Client: Which surface of the target does this antibody Fv cover? The target is the NADH-binding subunit F of NADH:ubiquinone oxidoreductase from Erysipelotrichaceae, possibly just one domain.

Target: MMYKYYIDVVTLVGKEGQLQPLFVRWQEKTYKIDQVLAKQEKFSPAGGCGVCYKCRFGSQIRNLYWEKDRWFLESEVKVSDI

Starting design: VH: EVKLVESGGGLGQPGGSLRLSCATSGFTFSDYSMNWARQPPGKALEWLGFIQNTKKGETTEYSASVKGRFTISRDNSQGILYLQMNTLRAEDSATYYCARENNYPLDYWGQGTSVTVSS VL: DVLMTQTPLSLPVSLGDQASISCRFSQSFFLSLFSSYLEWYLQKSGQSPKLLIYKASNRASGVPDRFSGSGSGTDFTLKISRVEAEDLGVYYCFQNLIIPLTFGGGTKLEIK

Predicted structure:
């Protein structure tokens, strides 16, 4: 089961319109993104469509989607809002 | 071949300023994020802040202990990292280290420069 | 801030002993992430820190295989299978994920 979470992402916007996500902010903490491994437009199994940024966090990979004007994270784990 | 050399340490006055430099060689400086850390005499290491590489917009982050007083900057053409230390306090007395990072970890460190802030 | 607690603060040993140093986080986001960002450093007397371990278990270049890192979640361990004189100094864990980045308090490995 894939879950969709809208999430704050500190993003560098280049002068040619390119996006580079730099940090994820979640539950009052700021997390570094190591590397964007790939990006492609696709449909998320959690619902929604946008440009999928495959982001590496160490040995872990998480997909961040740019959906028009917002970021969302897809996760296999349901997390209650706090 | 990778070398980091800190300089600019010495005696400071409370409320005063010092500027530390970290001269680098043996790598393409603009490809790497750079960090500052310090160690008061006889105490543990403390991370102070970083400045990210050029592709990540050279964005900076700081520890709470120095945020608002210290500023990290870089000169990519000369390969020099800077730490501007304003509003010095006695607790800023420490050895200051620069360290290189691209995709973690902090793989190369300088030898350090000593800062003493008189009480 | 992520609080990192190292134990013990001081670890007296004889040469040839096995040594074990612990680092514990106060909390984590998606518990598996911290193992990717845990680093160990050794600072010998009068020297700058040197990288030993990254990603919790990967030895840095030139680090002898008597050093091993392990752990998951919030609890991590550095082991030295047979302590040599060159291993003496202060060991620090470091988390390189959550801003502000933080060191542990250090563990001094010394001769008893």
């Amino acid at each position: 089961m894939m879950y969709k979470y809208y999430i704050d992402v500190v993003t560098l916007v280049g002068k040619e319109g390119q996006l580079q996500p730099l940090f994820v902010r979640w539950q009052e903490k700021t997390y570094k993104i190591d590397q964007v491994l790939a990006k492609q437009e696709k449909f998320s199994p959690a619902g929604g469509c946008g440009v999928c940024y495959k982001c590496r966090f160490g040995s872990q990979i998480r997909n961040l989607y740019w959906e028009k004007d917002r970021w969302f994270l897809e996760s296999e784990v349901k997390v209650s809002d706090i | 071949e990778v070398k980091l050399v800190e300089s600019g340490g010495g005696l400071g006055q409370p409320g005063g300023s010092l500027r530390l430099s970290c001269a680098t060689s043996g790598f393409t400086f603009s490809d790497y994020s750079m960090n500052w850390a310090r160690q008061p005499p006889g105490k543990a290491l403390e991370w102070l802040g970083f400045i990210q590489n050029t592709k990540k917009g050279e964005t900076t982050e700081y520890s709470a202990s120095v945020k608002g007083r210290f500023t990290i900057s870089r000169d990519n053409s000369q390969g020099i990292l800077y730490l501007q230390m304003n509003t010095l306090r006695a607790e800023d007395s420490a050895t200051y280290y620069c360290a290189r990072e691209n995709n973690y970890p902090l793989d190369y460190w300088g030898q350090g420069t000593s800062v003493t802030v008189s009480s | 801030d992520v609080l990192m607690t190292q134990t013990p603060l001081s670890l007296p040993v004889s040469l040839g002993d096995q040594a074990s140093i612990s680092c514990r986080f106060s909390q984590s986001f998606f518990l598996s992430l911290f193992s990717s960002y845990l680093e160990w450093y050794l600072q010998k007397s009068g020297q700058s820190p040197k990288l030993l371990i990254y990603k919790a278990s990967n030895r840095a270049s030139g680090v002898p295989d008597r050093f091993s890192g392990s752990g998951s979640g919030t609890d991590f361990t550095l082991k030295i299978s047979r302590v040599e004189a060159e291993d003496l100094g202060v060991y620090y864990c470091f988390q390189n994920l959550i801003i502000p980045l933080t060191f542990g308090g250090g563990t001094k490995l010394e001769i008893k």

Consultant: It covers strands bearing Leu22, Phe23 and Thr30 through Asp34, plus the turn from Phe57 to Gln60. Numbering is sequential along each chain, not an antibody scheme. Every structure and binding change here is computed, not measured.

Client: The first trial puts tyrosine in place of heavy-chain Lys56, which contacts target Leu22 and hydrogen-bonds to the Ile33 and Asp34 backbone. Does predicted binding match, exceed or fall short of the parent's?

Consultant: It falls short, with no reliable pose. A rigid ring probably cannot reproduce lysine's backbone bonds.

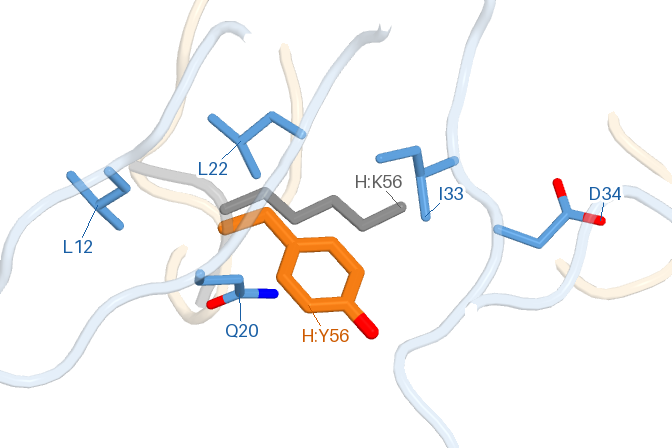
Tyrosine (orange) in place of heavy-chain Lys56 (gray), near target Leu22, Ile33 and Asp34 (blue). Dashes in these pictures mark polar contacts in a single prediction; some don't hold up in repeat predictions, and the text doesn't count them.

Client: Your verdict on isoleucine in place of light-chain Phe29, which grazes target Tyr31: predicted tighter, looser or the same?

Consultant: Looser, and the pose is uncertain. So slight a contact hardly explains it; the phenylalanine may support its own loop.

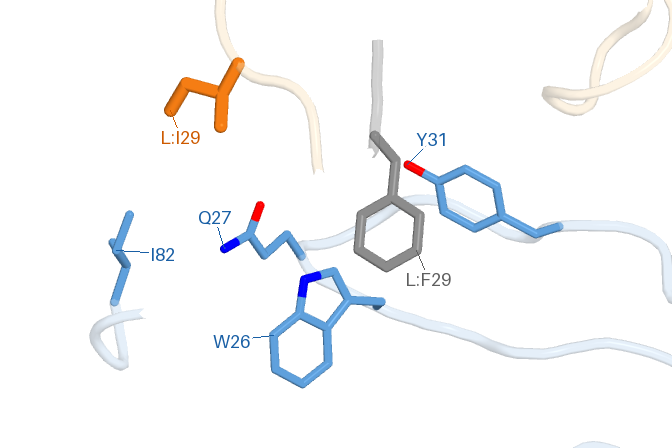
Isoleucine in place of light-chain Phe29, near target Trp26 and Tyr31.

Client: Next are phenylalanine in place of light-chain Tyr37 and threonine in place of light-chain Ile99. Tyr37 lies against target Phe57 and Gly58, bonding to the latter's backbone. Ile99 contacts target Phe23, Thr30 and Lys32, pairing backbones with Thr30. Do they undermine predicted binding?

Consultant: Yes, severely, leaving no dependable pose. A hydroxyl and some hydrophobic bulk go together, so this trial cannot apportion blame.

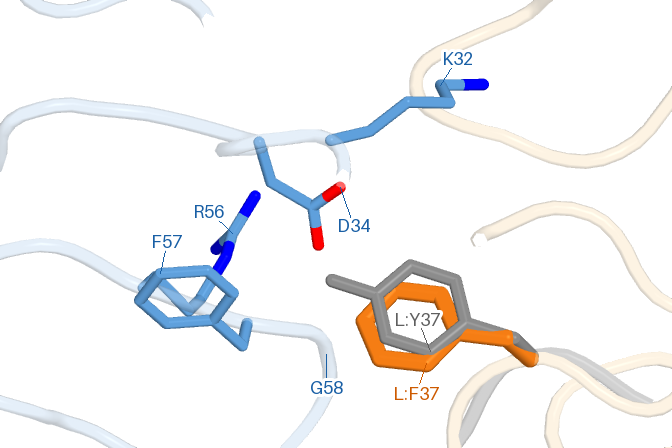
Phenylalanine in place of light-chain Tyr37, near target Phe57 and Gly58.

Client: Take valine in place of heavy-chain Lys56, the backbone-bonding lysine, and histidine in place of light-chain Ser36, which touches target Gly58 and hydrogen-bonds to Ser59. True or false: predicted binding changes very little.

Consultant: False; it deteriorates, and the pose is unresolved. Valine's side chain cannot hydrogen-bond, and histidine may crowd the turn.

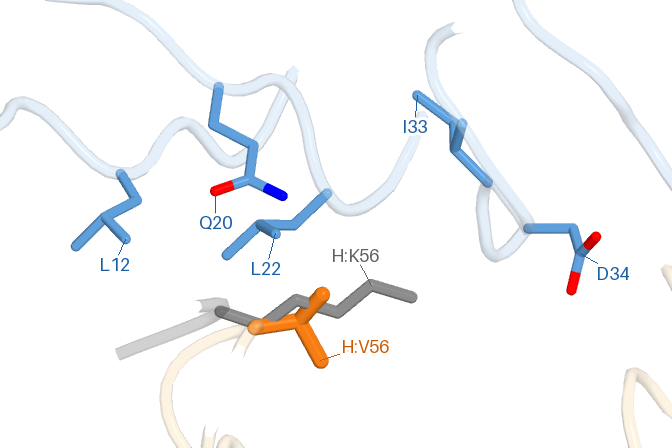
Valine in place of heavy-chain Lys56, near target Leu22, Ile33 and Asp34.

Client: Before I order lysine in place of heavy-chain Gln52, which brushes target Leu22 and Phe23, with tyrosine in place of heavy-chain Lys56 again, are they expected to hurt?

Consultant: Yes, binding suffers, without a trustworthy pose. The tyrosine already loses alone, and the added lysine does not rescue it.

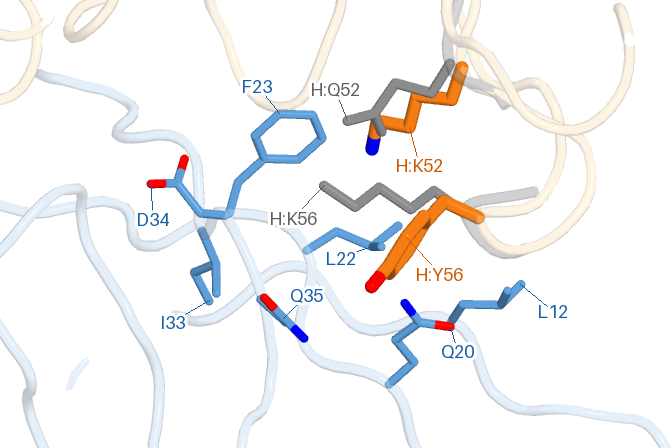
Lysine in place of heavy-chain Gln52 and tyrosine in place of Lys56, near target Leu22, Phe23 and Asp34.

Client: Isoleucine in place of light-chain Phe29 returns, with glutamate in place of light-chain Ile98, which rests on target Lys29 and Tyr31. Is the predicted effect positive, negative or null?

Consultant: Negative, with the pose in doubt. Glutamate might pair with target Lys29, but any benefit fails to offset the isoleucine mutation.

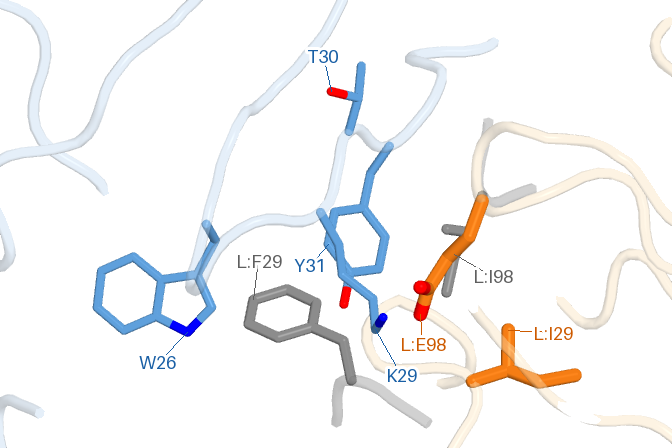
Glutamate in place of light-chain Ile98 and isoleucine in place of Phe29, near target Lys29 and Tyr31.

Client: Now tyrosine in place of heavy-chain Phe50, which contacts target Phe23 and Lys32, and leucine in place of light-chain Phe29, beside target Tyr31. How does predicted binding compare with the parent's?

Consultant: It falls far short, and no pose is convincing. Burying a hydroxyl or losing the light-chain ring could be responsible.

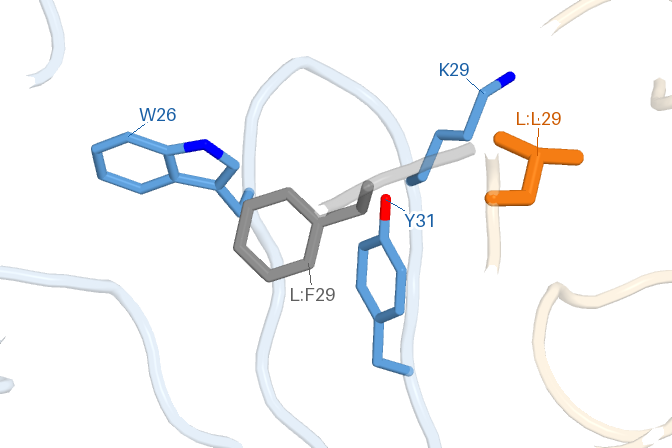
Leucine in place of light-chain Phe29, near target Trp26 and Tyr31.

Client: Serine in place of heavy-chain Lys56 and arginine in place of light-chain Tyr37 change two residues that bond to target backbone. Predicted tighter, looser or the same?

Consultant: Much looser, with no settled pose. Serine may lack the reach, while arginine could be repelled by target Lys32 and Arg56.

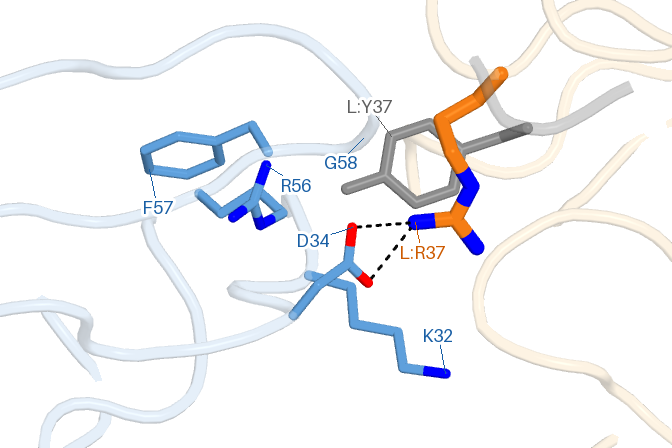
Arginine in place of light-chain Tyr37, near target Lys32, Arg56 and Gly58.

Client: Does tyrosine in place of heavy-chain Phe50, over target Phe23 and Lys32, with methionine in place of light-chain Phe30, against target Val79, undermine the predicted interface?

Consultant: Yes, and the pose is unreliable. Both pairs containing this tyrosine lose, which casts suspicion on it without isolating it.

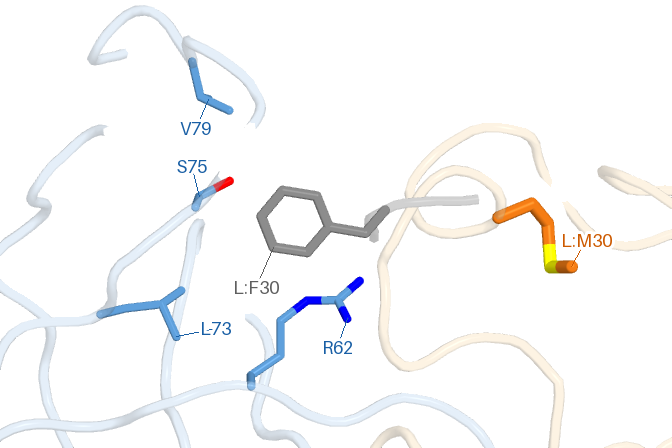
Methionine in place of light-chain Phe30, near target Arg62 and Val79.

Client: True or false: threonine in place of light-chain Ile99 alone, at target Phe23, Thr30 and Lys32, changes predicted binding very little.

Consultant: False; it deteriorates sharply, with no credible pose. Threonine could keep the backbone bond, so hydrophobic packing is probably what matters. This mutation could account for the earlier loss when paired with phenylalanine.

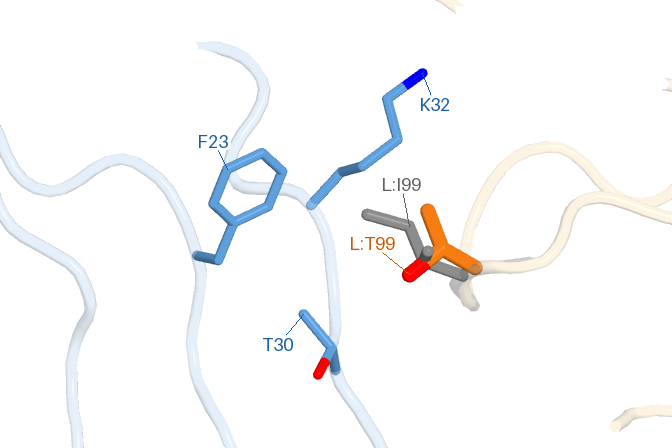
Threonine in place of light-chain Ile99, near target Phe23, Thr30 and Lys32.

Client: Consider phenylalanine in place of heavy-chain Gln52, at the edge of target Leu22 and Phe23, and aspartate in place of light-chain Ser36, bonded to target Ser59. Are they expected to hurt?

Consultant: No, they help, and this becomes the parent. The ring settles against Leu22 and Phe23, while aspartate keeps the Ser59 bonds and fits against it more closely. Either could supply the gain.

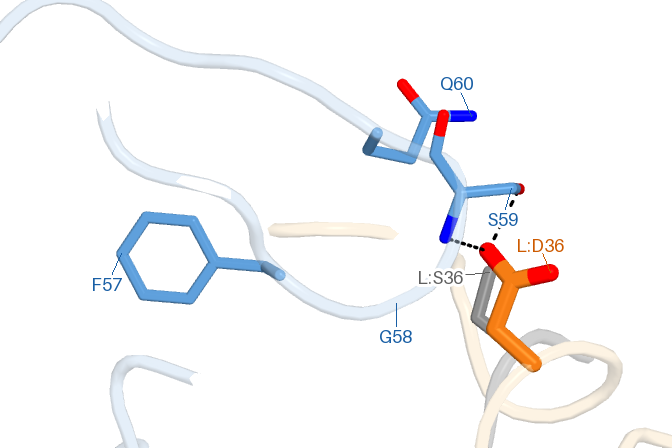
Aspartate in place of light-chain Ser36, near target Gly58, Ser59 and Gln60.

Client: Asparagine in place of light-chain Tyr37 changes a residue that now touches target Phe57 and Gly58 and bonds to both backbones. Positive, negative or null for predicted affinity?

Consultant: Positive, so it carries forward. Asparagine only skims target Phe57 through Ser59, which does not explain the gain; a smaller residue may let the binder reseat. Heavy-chain Phe52 gains target Lys32 and heavy-chain Lys56 gains Gln20, although other contacts lapse and heavy-chain Glu101 nears the like-charged Asp34.

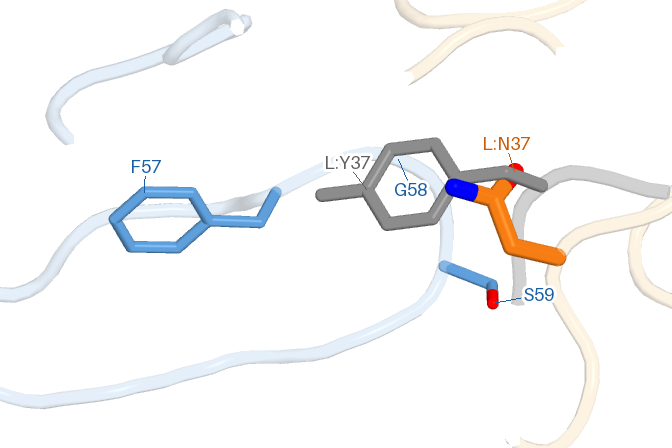
Asparagine in place of light-chain Tyr37, near target Phe57, Gly58 and Ser59.

Client: Light-chain Leu31 now contacts target Tyr5, Leu73, Ser75 and Val77, and its backbone bonds to Arg62. With glutamine in its place, does predicted binding match, exceed or fall short of the parent's?

Consultant: It roughly matches, and the parent stays. Glutamine makes no lasting contact, while light-chain Asn37 gains a bond to target Ser59's backbone. The leucine's packing seems dispensable.

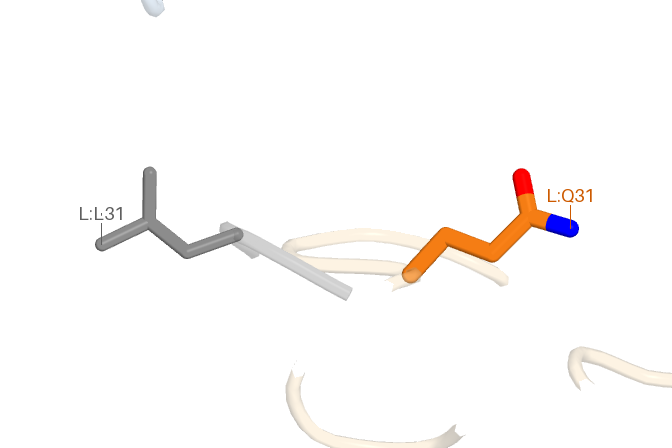
Glutamine in place of light-chain Leu31, with no target residue close enough to show.

Client: Your verdict on arginine in place of heavy-chain Gly57, just touching target Leu12, plus arginine in place of light-chain Lys55, against target Ser59?

Consultant: Predicted binding is about the same, so neither is kept. The first arginine leans on Leu12 and the second eases away from Ser59. Gains and losses elsewhere may cancel.

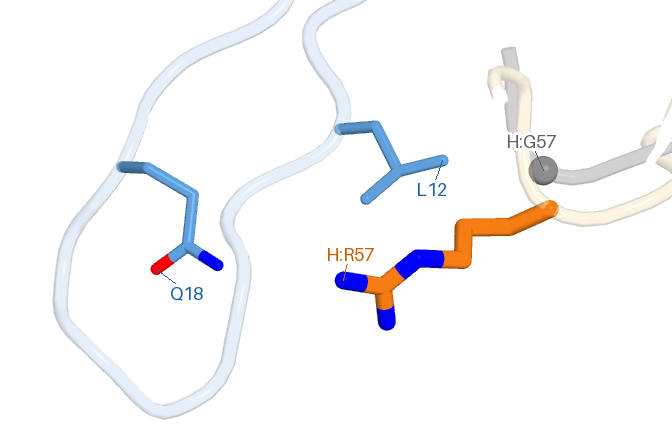
Arginine in place of heavy-chain Gly57, near target Leu12 and Gln18.

Client: Next come proline in place of light-chain Leu31, on the target patch around Leu73, and isoleucine in place of light-chain Leu97, which contacts target Tyr31 and Phe57 and pairs backbones with Lys32. Do they undermine predicted binding?

Consultant: No, they keep pace, and the parent stands. Proline meets target Val79, and light-chain Ser32 takes up a backbone bond to Arg62. Isoleucine preserves leucine's contacts and adds Gly58, so the swap looks conservative.

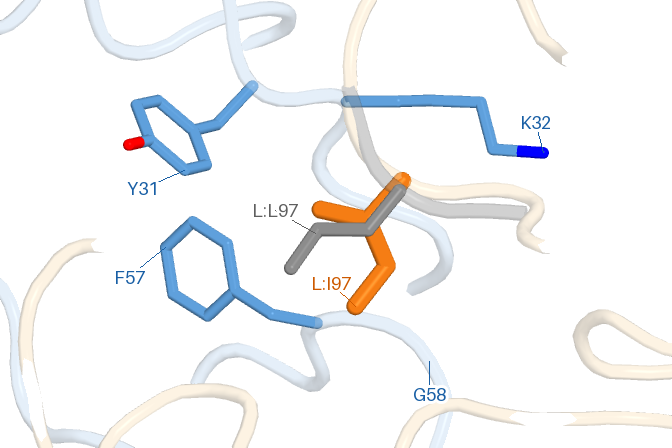
Isoleucine in place of light-chain Leu97, near target Tyr31, Lys32 and Phe57.

Client: True or false: arginine in place of heavy-chain Phe52, which covers target Leu22, Phe23 and Lys32, changes predicted binding very little.

Consultant: False; it deteriorates badly, with no secure pose. A positive charge probably suits neither the hydrophobic patch nor the neighboring lysine.

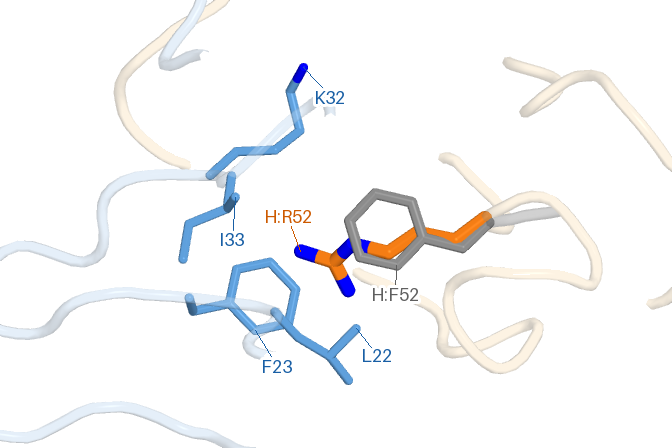
Arginine in place of heavy-chain Phe52, near target Leu22, Phe23 and Lys32.

Client: Take arginine in place of heavy-chain Lys56 and isoleucine in place of heavy-chain Asn103. The lysine contacts target Gln20, Leu22 and Asp34 and bonds to the Ile33 and Asp34 backbone; the asparagine's backbone bonds to target Arg56. Are they expected to hurt?

Consultant: No, they help, and both are kept. Arginine hydrogen-bonds to target Gln20 and the Pro21 and Ile33 backbone, while isoleucine rests against Gln35. Light-chain Asn37 also gains a bond to target Phe57's backbone. Arginine's length and multiple donors plausibly suit this site, but neither mutation is tested alone.

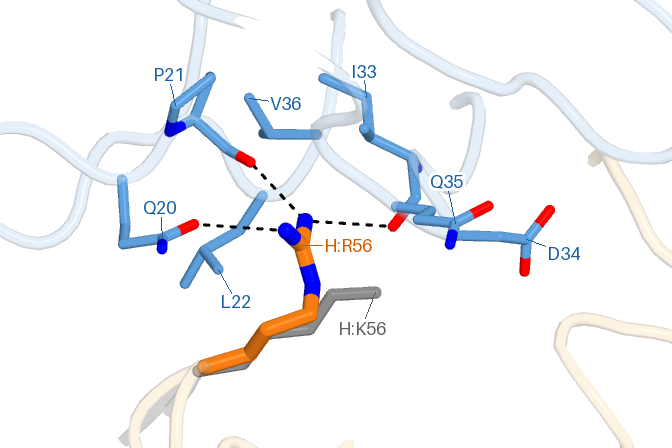
Arginine in place of heavy-chain Lys56, near target Gln20, Pro21 and Ile33.

Client: Which design is best overall?

Consultant: That one, predicted to bind far better than the start, with a confident interface. It carries heavy-chain Phe52, Arg56 and Ile103, and light-chain Asp36 and Asn37.

Final design: VH: EVKLVESGGGLGQPGGSLRLSCATSGFTFSDYSMNWARQPPGKALEWLGFIFNTKRGETTEYSASVKGRFTISRDNSQGILYLQMNTLRAEDSATYYCARENIYPLDYWGQGTSVTVSS VL: DVLMTQTPLSLPVSLGDQASISCRFSQSFFLSLFSDNLEWYLQKSGQSPKLLIYKASNRASGVPDRFSGSGSGTDFTLKISRVEAEDLGVYYCFQNLIIPLTFGGGTKLEIK

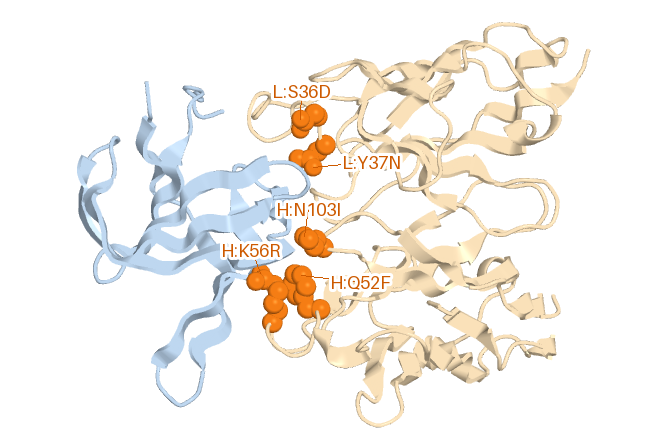
The final complex, with the target pale blue, the binder pale orange and mutated side chains as orange spheres.

Client: So what does this target want?

Consultant: The predictions favor hydrophobic cover over target Leu22, Phe23 and the stalk of Lys32, from phenylalanines at heavy-chain 50 and 52 and isoleucine at light-chain 99. Throughout, good poses pair target Lys32 with heavy-chain Glu101 and light-chain Asn96, and join light-chain 97 and 99 to the target strand backbone to backbone.

They also favor a long, positive hydrogen-bond donor at heavy-chain 56 and compact polar residues at light-chain 36 and 37, facing target Phe57 through Gln60. Isoleucine at heavy-chain 103 accompanies a gain, and light-chain 31 looks tolerant. They argue against arginine at heavy-chain 52, tyrosine or probably short side chains at heavy-chain 56, threonine at light-chain 99, and giving up the ring at light-chain 29.